# Replacements in a minibinder against a Methanocella CheY-like response regulator

Target sequence: MPMIECSPACRVGIAIVEDEKELVKVYEKAFSRRKIEICFIAYDGLEAVKLYLSCTPRPHAVLMDYRLPIMNGLEATSEIKKIDPEAKVIFLSADVSVRDDAMKAGAFAFLKKPASLKEILDTVQKALGRIPAV

Starting binder, 78 residues: MSEEEYRREREEFDEMAQKILSILQLLSELADSEKAKAKVKILLRKVERVERSPNPESVHALRAEVPQMLAAVLSDLQ

This is the structural model for those sequences.
Amino acid sequence: MPMIECSPACRVGIAIVEDEKELVKVYEKAFSRRKIEICFIAYDGLEAVKLYLSCTPRPHAVLMDYRLPIMNGLEATSEIKKIDPEAKVIFLSADVSVRDDAMKAGAFAFLKKPASLKEILDTVQKALGRIPAV
Amino acid sequence: MSEEEYRREREEFDEMAQKILSILQLLSELADSEKAKAKVKILLRKVERVERSPNPESVHALRAEVPQMLAAVLSDLQ
């Protein structure tokens, strides 16, 4: 099947940025059940920035954990927003004190961990801007 | 143990606990069989026990168990 060529504004799926491999496996299962495509998975903030830069088309949303090795999620969010001002980064943290910093860095949303699957999926749908077909 | 070592170990425990709690939250919503639900409940009890009385040995034991327990729950889904 040939790839559909997209304009620069075209987006596909989501990206997951999370250093815990077991949690990534759970995310993969959860999103697969909902037929949500995963554009890329990054295990640290620097990898996330590099993959975002090279990913074409861009993901609809980035699920960004705060505590990451090498480059944390706040730094990675800031770098991704420099690459793509329209990036929709869903920031996840157990530490609510970083909420204001995340929003200043350009995050689309902030979710307190542990976040429910429903809460994560609802936020992803908001980032997609979709109205589900009935 | 120095204060810096204690603080570092505490931060490592907090990060590990947060990761496990995130996994448990998602697994409790994914579990769709009685077998999977029972396994999630067992894992939750283990985490709660460590949270009430964390120490290096119990934290290490819990971390070692998580991959096995996750695999077991995932194998019971669909």

On the target, the site combined a largely nonpolar patch (L23, V26, Y27, A30, L117) with an acidic cluster (E18, D19, E20, D65) and the basic K29, R33 and R67. The binder covered it with helices 1 and 3. All structures and binding outcomes here were computed, not measured. Each design was built on, and compared with, the best one so far, called the reference.

## 1. Q18E

When Q18E was introduced into the starting binder, predicted binding was essentially unchanged. The glutamate kept the glutamine's contact with target A94 and added a salt bridge to target K113. The pairing may only have repaid the cost of taking the charges out of water.

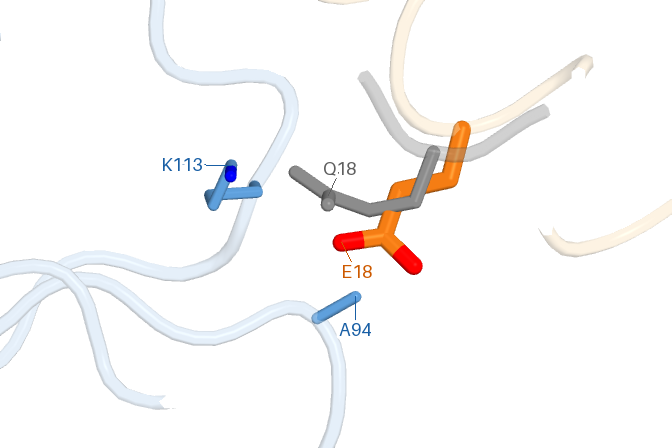
Q18E beside target A94 and K113, with the old side chain gray, the new one orange and target residues blue. Dashes in these pictures mark polar contacts in a single prediction; the text follows the consensus of the predictions, so the two can differ.

## 2. E15K/E29R/L74I

E15K/E29R/L74I was expected to lower affinity sharply, and no reliable complex was modelled. In the reference, binder E15 paired with target R67, binder E29 hydrogen-bonded to the backbone of target L117 and K118, and binder L74 touched target K29. The charge reversals were plausible causes, since backbone NH groups suit an acceptor such as glutamate, but neither was isolated here.

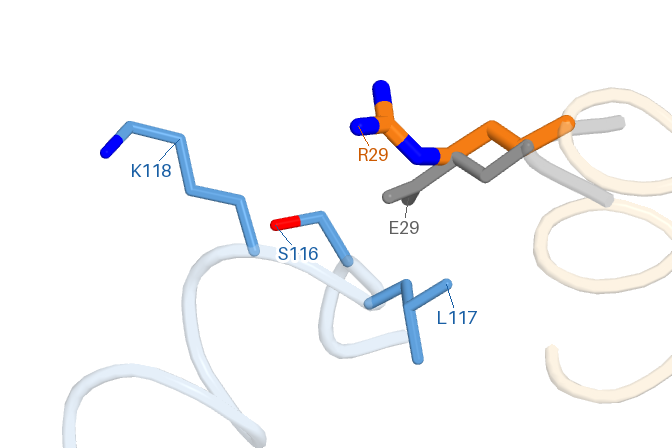
E29R with target S116, L117 and K118.

## 3. L26M/E29Q

As a result of L26M/E29Q, predicted affinity was neither gained nor lost. Binder M26 kept the leucine's contacts with target V26, Y27 and L117 and also reached L23. Binder Q29 preserved the backbone hydrogen bonds, suggesting that a neutral acceptor could serve. Contacts with target R67, A94, P114 and S116 were lost, and the replacements were not kept.

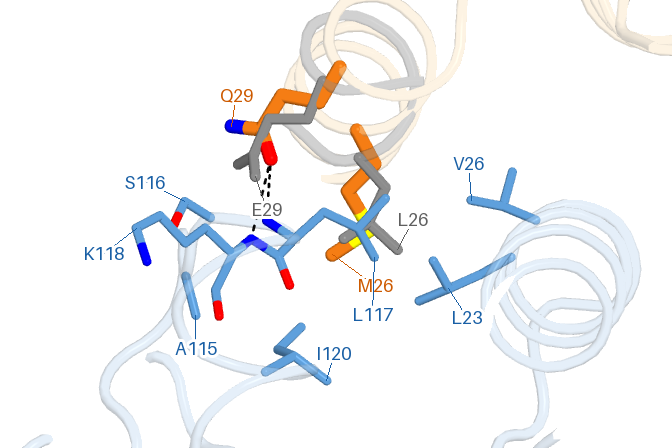
L26M/E29Q among target L23, V26, L117 and K118.

## 4. R63F/L70I/L74M

Predicted affinity for the R63F/L70I/L74M variant went up, and it became the reference. In helix 3, binder R63 had made no lasting target contact, whereas F63 lay against target E20. Binder I70 still met target E22 and V26, binder M74 still met target K29, and binder L77 gained target R33. The ring may have added useful buried surface, though its share could not be separated from the others.

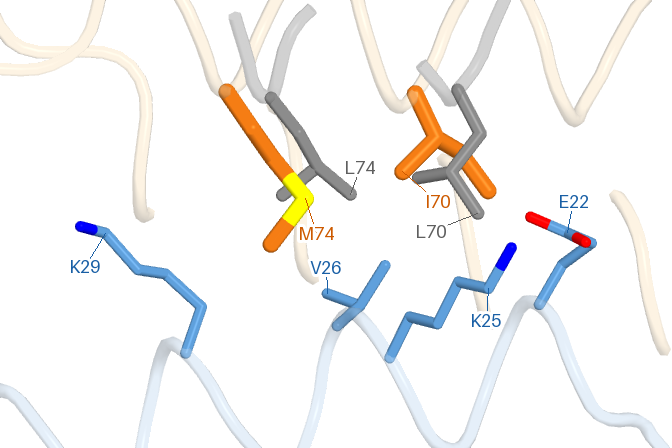
L70I and L74M facing target E22, K25, V26 and K29.

## 5. E3P/Q78N

With E3P/Q78N in the reference, modelled binding improved, and both were carried forward. Binder position 3 had no stable target contact before or after. At the binder's C-terminus, Q78 had only grazed target R33, while N78 made a backbone hydrogen bond to it. That bond may have helped, but so might an indirect effect of proline near the start of helix 1.

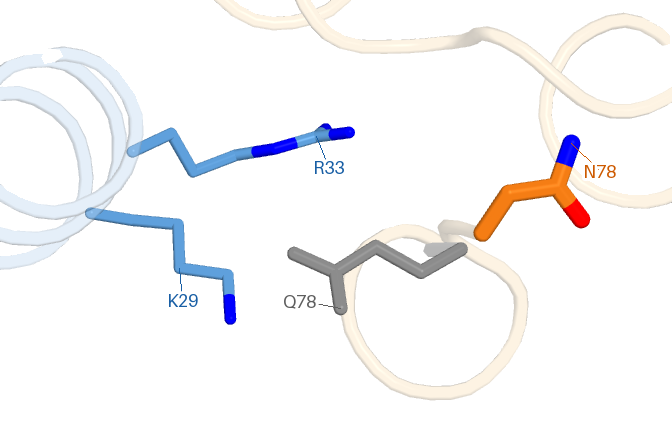
Q78N near target K29 and R33.

## 6. L26R/L30K

L26R/L30K was expected to cut affinity severely, and the binder had no dependable placement. Binder L26 had nestled against target V26, Y27 and L117, and binder L30 against target A30. Putting positive charges on this nonpolar patch, near target K29 and R33, was probably costly.

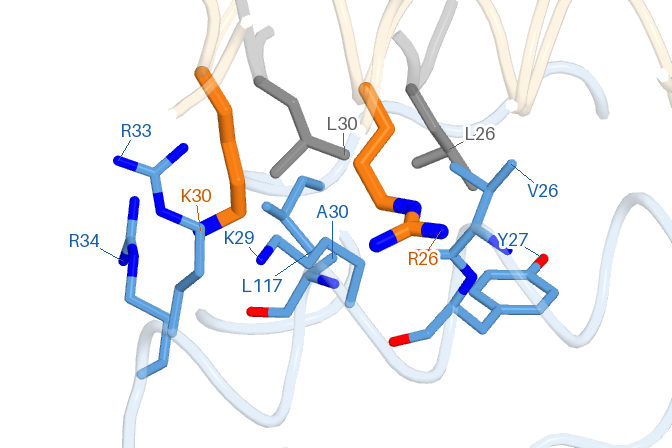
L26R/L30K laid onto the earlier design's pose, near target V26, Y27, A30, R33 and L117.

## 7. Q25R

Q25R led to a loss of predicted affinity. Binder Q25 had rested on target P114 and S116, while the arginine touched S116 and hydrogen-bonded to the P114 backbone. The contacts did not explain the loss, but an added hydrogen bond was evidently no guarantee of a better design.

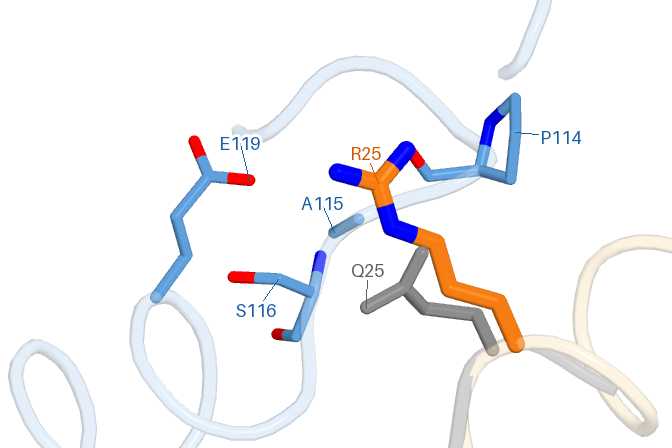
Q25R along target P114, A115, S116 and E119.

## 8. L26N/E29I/L77Q

Predicted affinity for L26N/E29I/L77Q fell steeply, with no trustworthy binding mode. Asparagine put a short polar group where binder L26 had covered the nonpolar patch. Isoleucine's side chain could not accept the hydrogen bonds that binder E29 took from the target backbone, and glutamine replaced a leucine that had leaned on target K29. Any of these could have contributed.

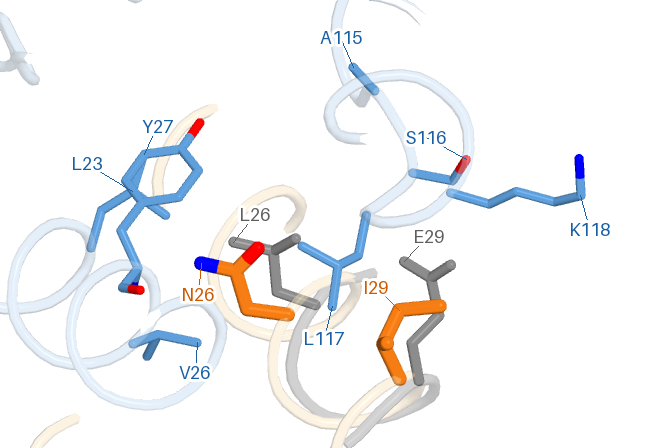
E29I and L26N laid onto the earlier design's pose, near target V26, Y27, L117 and K118.

## 9. S22A/I23V/L26F

When S22A/I23V/L26F was introduced, modelled binding weakened. Binder A22 lost the serine's contact with target L23, while binder V23 still met target E22 and L23. Binder F26 reached beyond the leucine's partners to target L23, S116 and I120, but binder E15, Q25 and F63 each lost a contact. The bulky ring may have shifted the binder, although the two smaller side chains could also have been responsible.

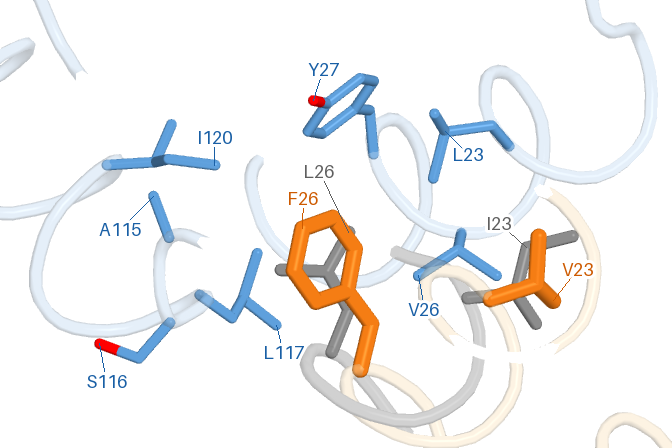
L26F and I23V against target L23, V26, Y27, L117 and I120.

## 10. E9A/Q25R/V73I

E9A/Q25R/V73I was expected to lower affinity. Binder positions 9 and 73 had no persistent target contact in either form. Binder R25 touched target P114 and S116 and again bonded to the P114 backbone, while contacts of binder E15, S22 and F63 were lost. Given design 7, the arginine was the likeliest cause.

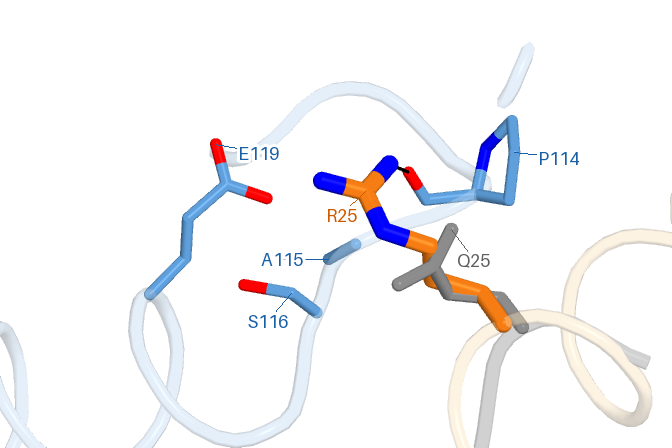
Q25R beside target P114, S116 and E119.

## 11. L21M/M69L/M74L

L21M/M69L/M74L brought neither gain nor loss in predicted affinity, so the reference stayed. Binder position 21 only brushed target P114 as either residue, and position 69 made no lasting contact. Binder L74 kept target K29 but gave up the methionine's contact with target V26. These peripheral positions appeared to tolerate swaps between similar nonpolar side chains.

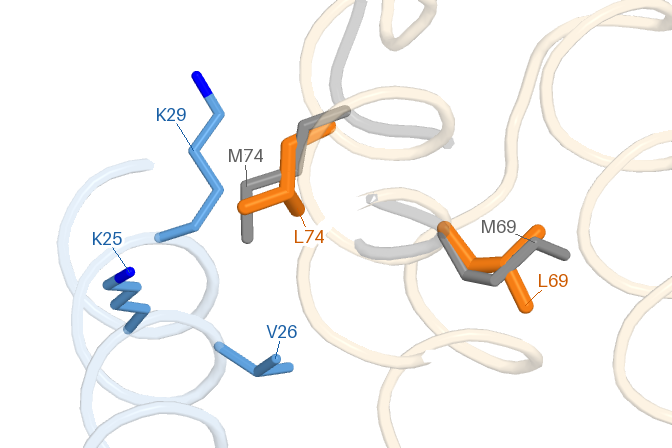
M74L and M69L with target K25, V26 and K29.

## 12. E15K

Predicted affinity for the E15K variant went down. The lysine traded the glutamate's contact with target R67 for a salt bridge with target D19. In helix 3, binder F63, P67 and I70 each lost a contact. A positive charge near target R67 may have been unfavorable, or the new pairing may have tilted the binder.

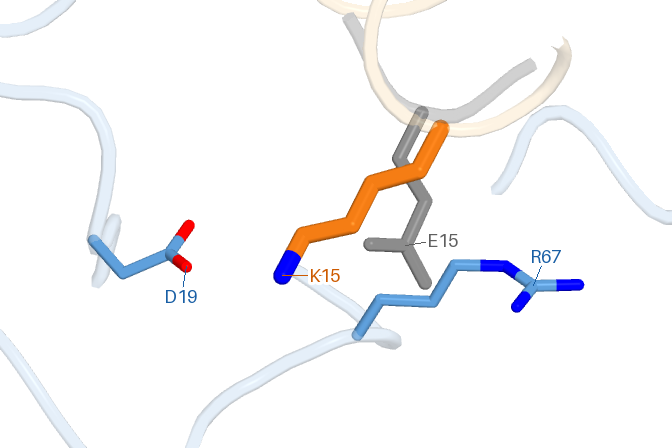
E15K with target D19 and R67.

## 13. D32Q

With D32Q in the reference, computed binding weakened. Binder D32, in the loop after helix 1, had formed a salt bridge with target R33, which the neutral glutamine scarcely reached. The same helix 3 contacts were lost as in design 12. The charge pair probably helped anchor this end of the interface.

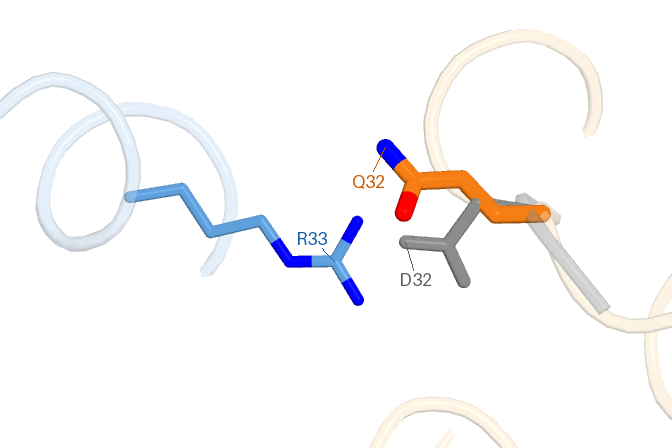
D32Q next to target R33.

## 14. L30M

L30M was expected to raise affinity, and it was adopted into the reference. Binder L30 had touched target A30 and made a backbone hydrogen bond to target R33. The methionine lacked that bond but lay against both K29 and A30 of the target. Its longer, flexible chain may have fitted better along the lysine's aliphatic stem. Elsewhere, binder K19 regained a salt bridge with target D65, while also nearing the like-charged K113.

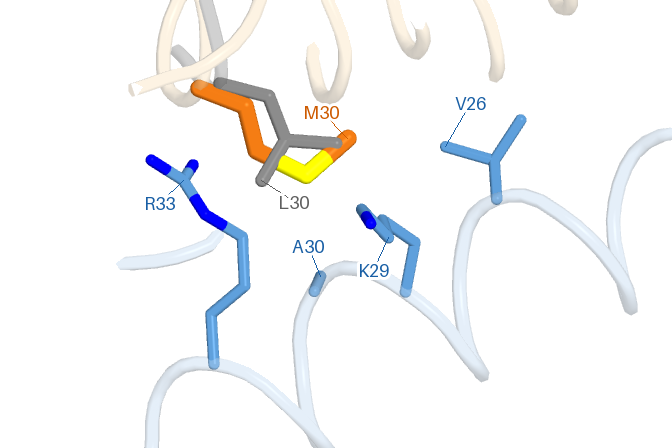
L30M among target V26, K29, A30 and R33.

## 15. E15K

As a result of E15K in the updated reference, predicted affinity dropped. Binder E15 had touched target R67 while sitting near the like-charged target D19. Lysine turned that apparent repulsion into a salt bridge, but lost R67, and binder M74 lost target V26. As in design 12, facing R67 seemed to matter more than pairing with D19.

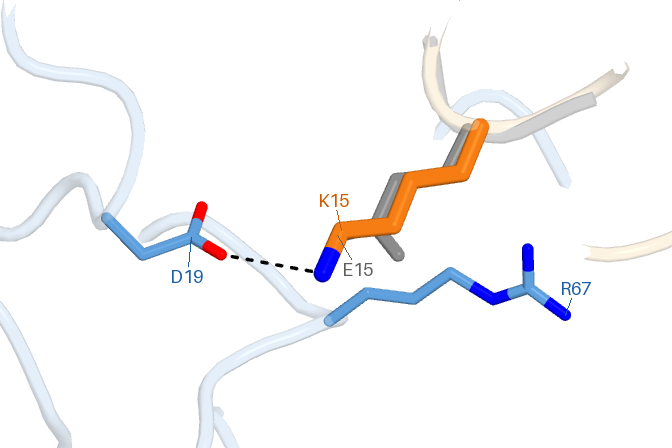
E15K relative to target D19 and R67.

## 16. Q25R

Predicted affinity for the Q25R variant of this reference decreased. Like the glutamine, the arginine touched target P114 and S116, this time with no hydrogen bond. Binder N78 lost its backbone bond to target R33. The local contacts offered no clear reason, but the result agreed with designs 7 and 10.

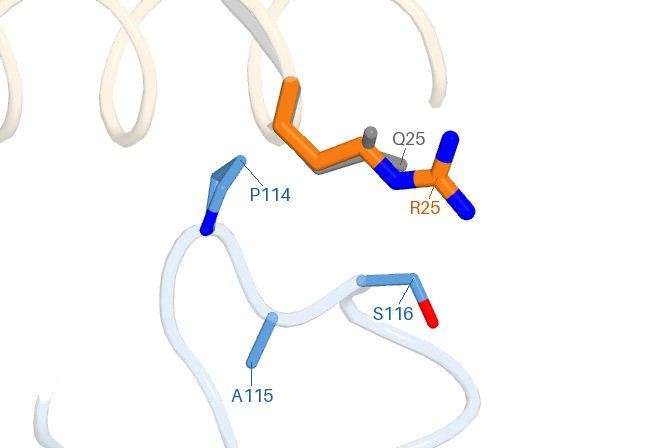
Q25R over target P114, A115 and S116.

## The best design and what the target favored

Design 14 was the best overall, carrying E3P/L30M/R63F/L70I/L74M/Q78N. Its interface was confidently modelled, and its predicted binding was far better than that of the starting binder.

Final sequence: MSPEEYRREREEFDEMAQKILSILQLLSEMADSEKAKAKVKILLRKVERVERSPNPESVHALFAEVPQMIAAVMSDLN

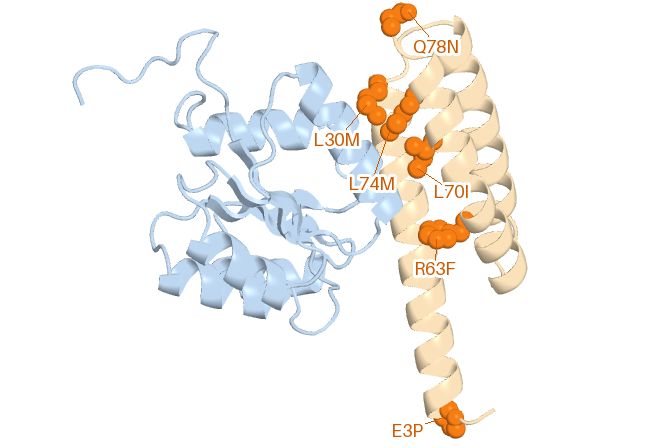
The final complex, with the target pale blue, the binder pale orange and side chains that differ from the start as orange spheres.

The predictions favored a nonpolar center on helix 1: binder I23, L26 and L27 over the patch around target V26, with methionine ahead of leucine at binder position 30. Leucine or methionine suited position 26. Binder F63, I70 and M74 extended the nonpolar face along helix 3, though they were favored only as a set.

Around this center, the predictions favored binder E15 facing target R67, binder Q25 on target P114 and S116, an acceptor (glutamate or glutamine) at binder position 29 for the target L117 and K118 backbone, and binder D32 paired with target R33. Binder K19 engaged the acidic cluster but was never varied, and binder N78 was favored only together with P3.

The clearest replacements to avoid were E15K, Q25R and D32Q, each unfavorable alone. Designs with a charged or polar residue at binder position 26, or without an acceptor at 29, fared worst, although all carried other changes. Extra contacts or salt bridges did not by themselves predict tighter binding.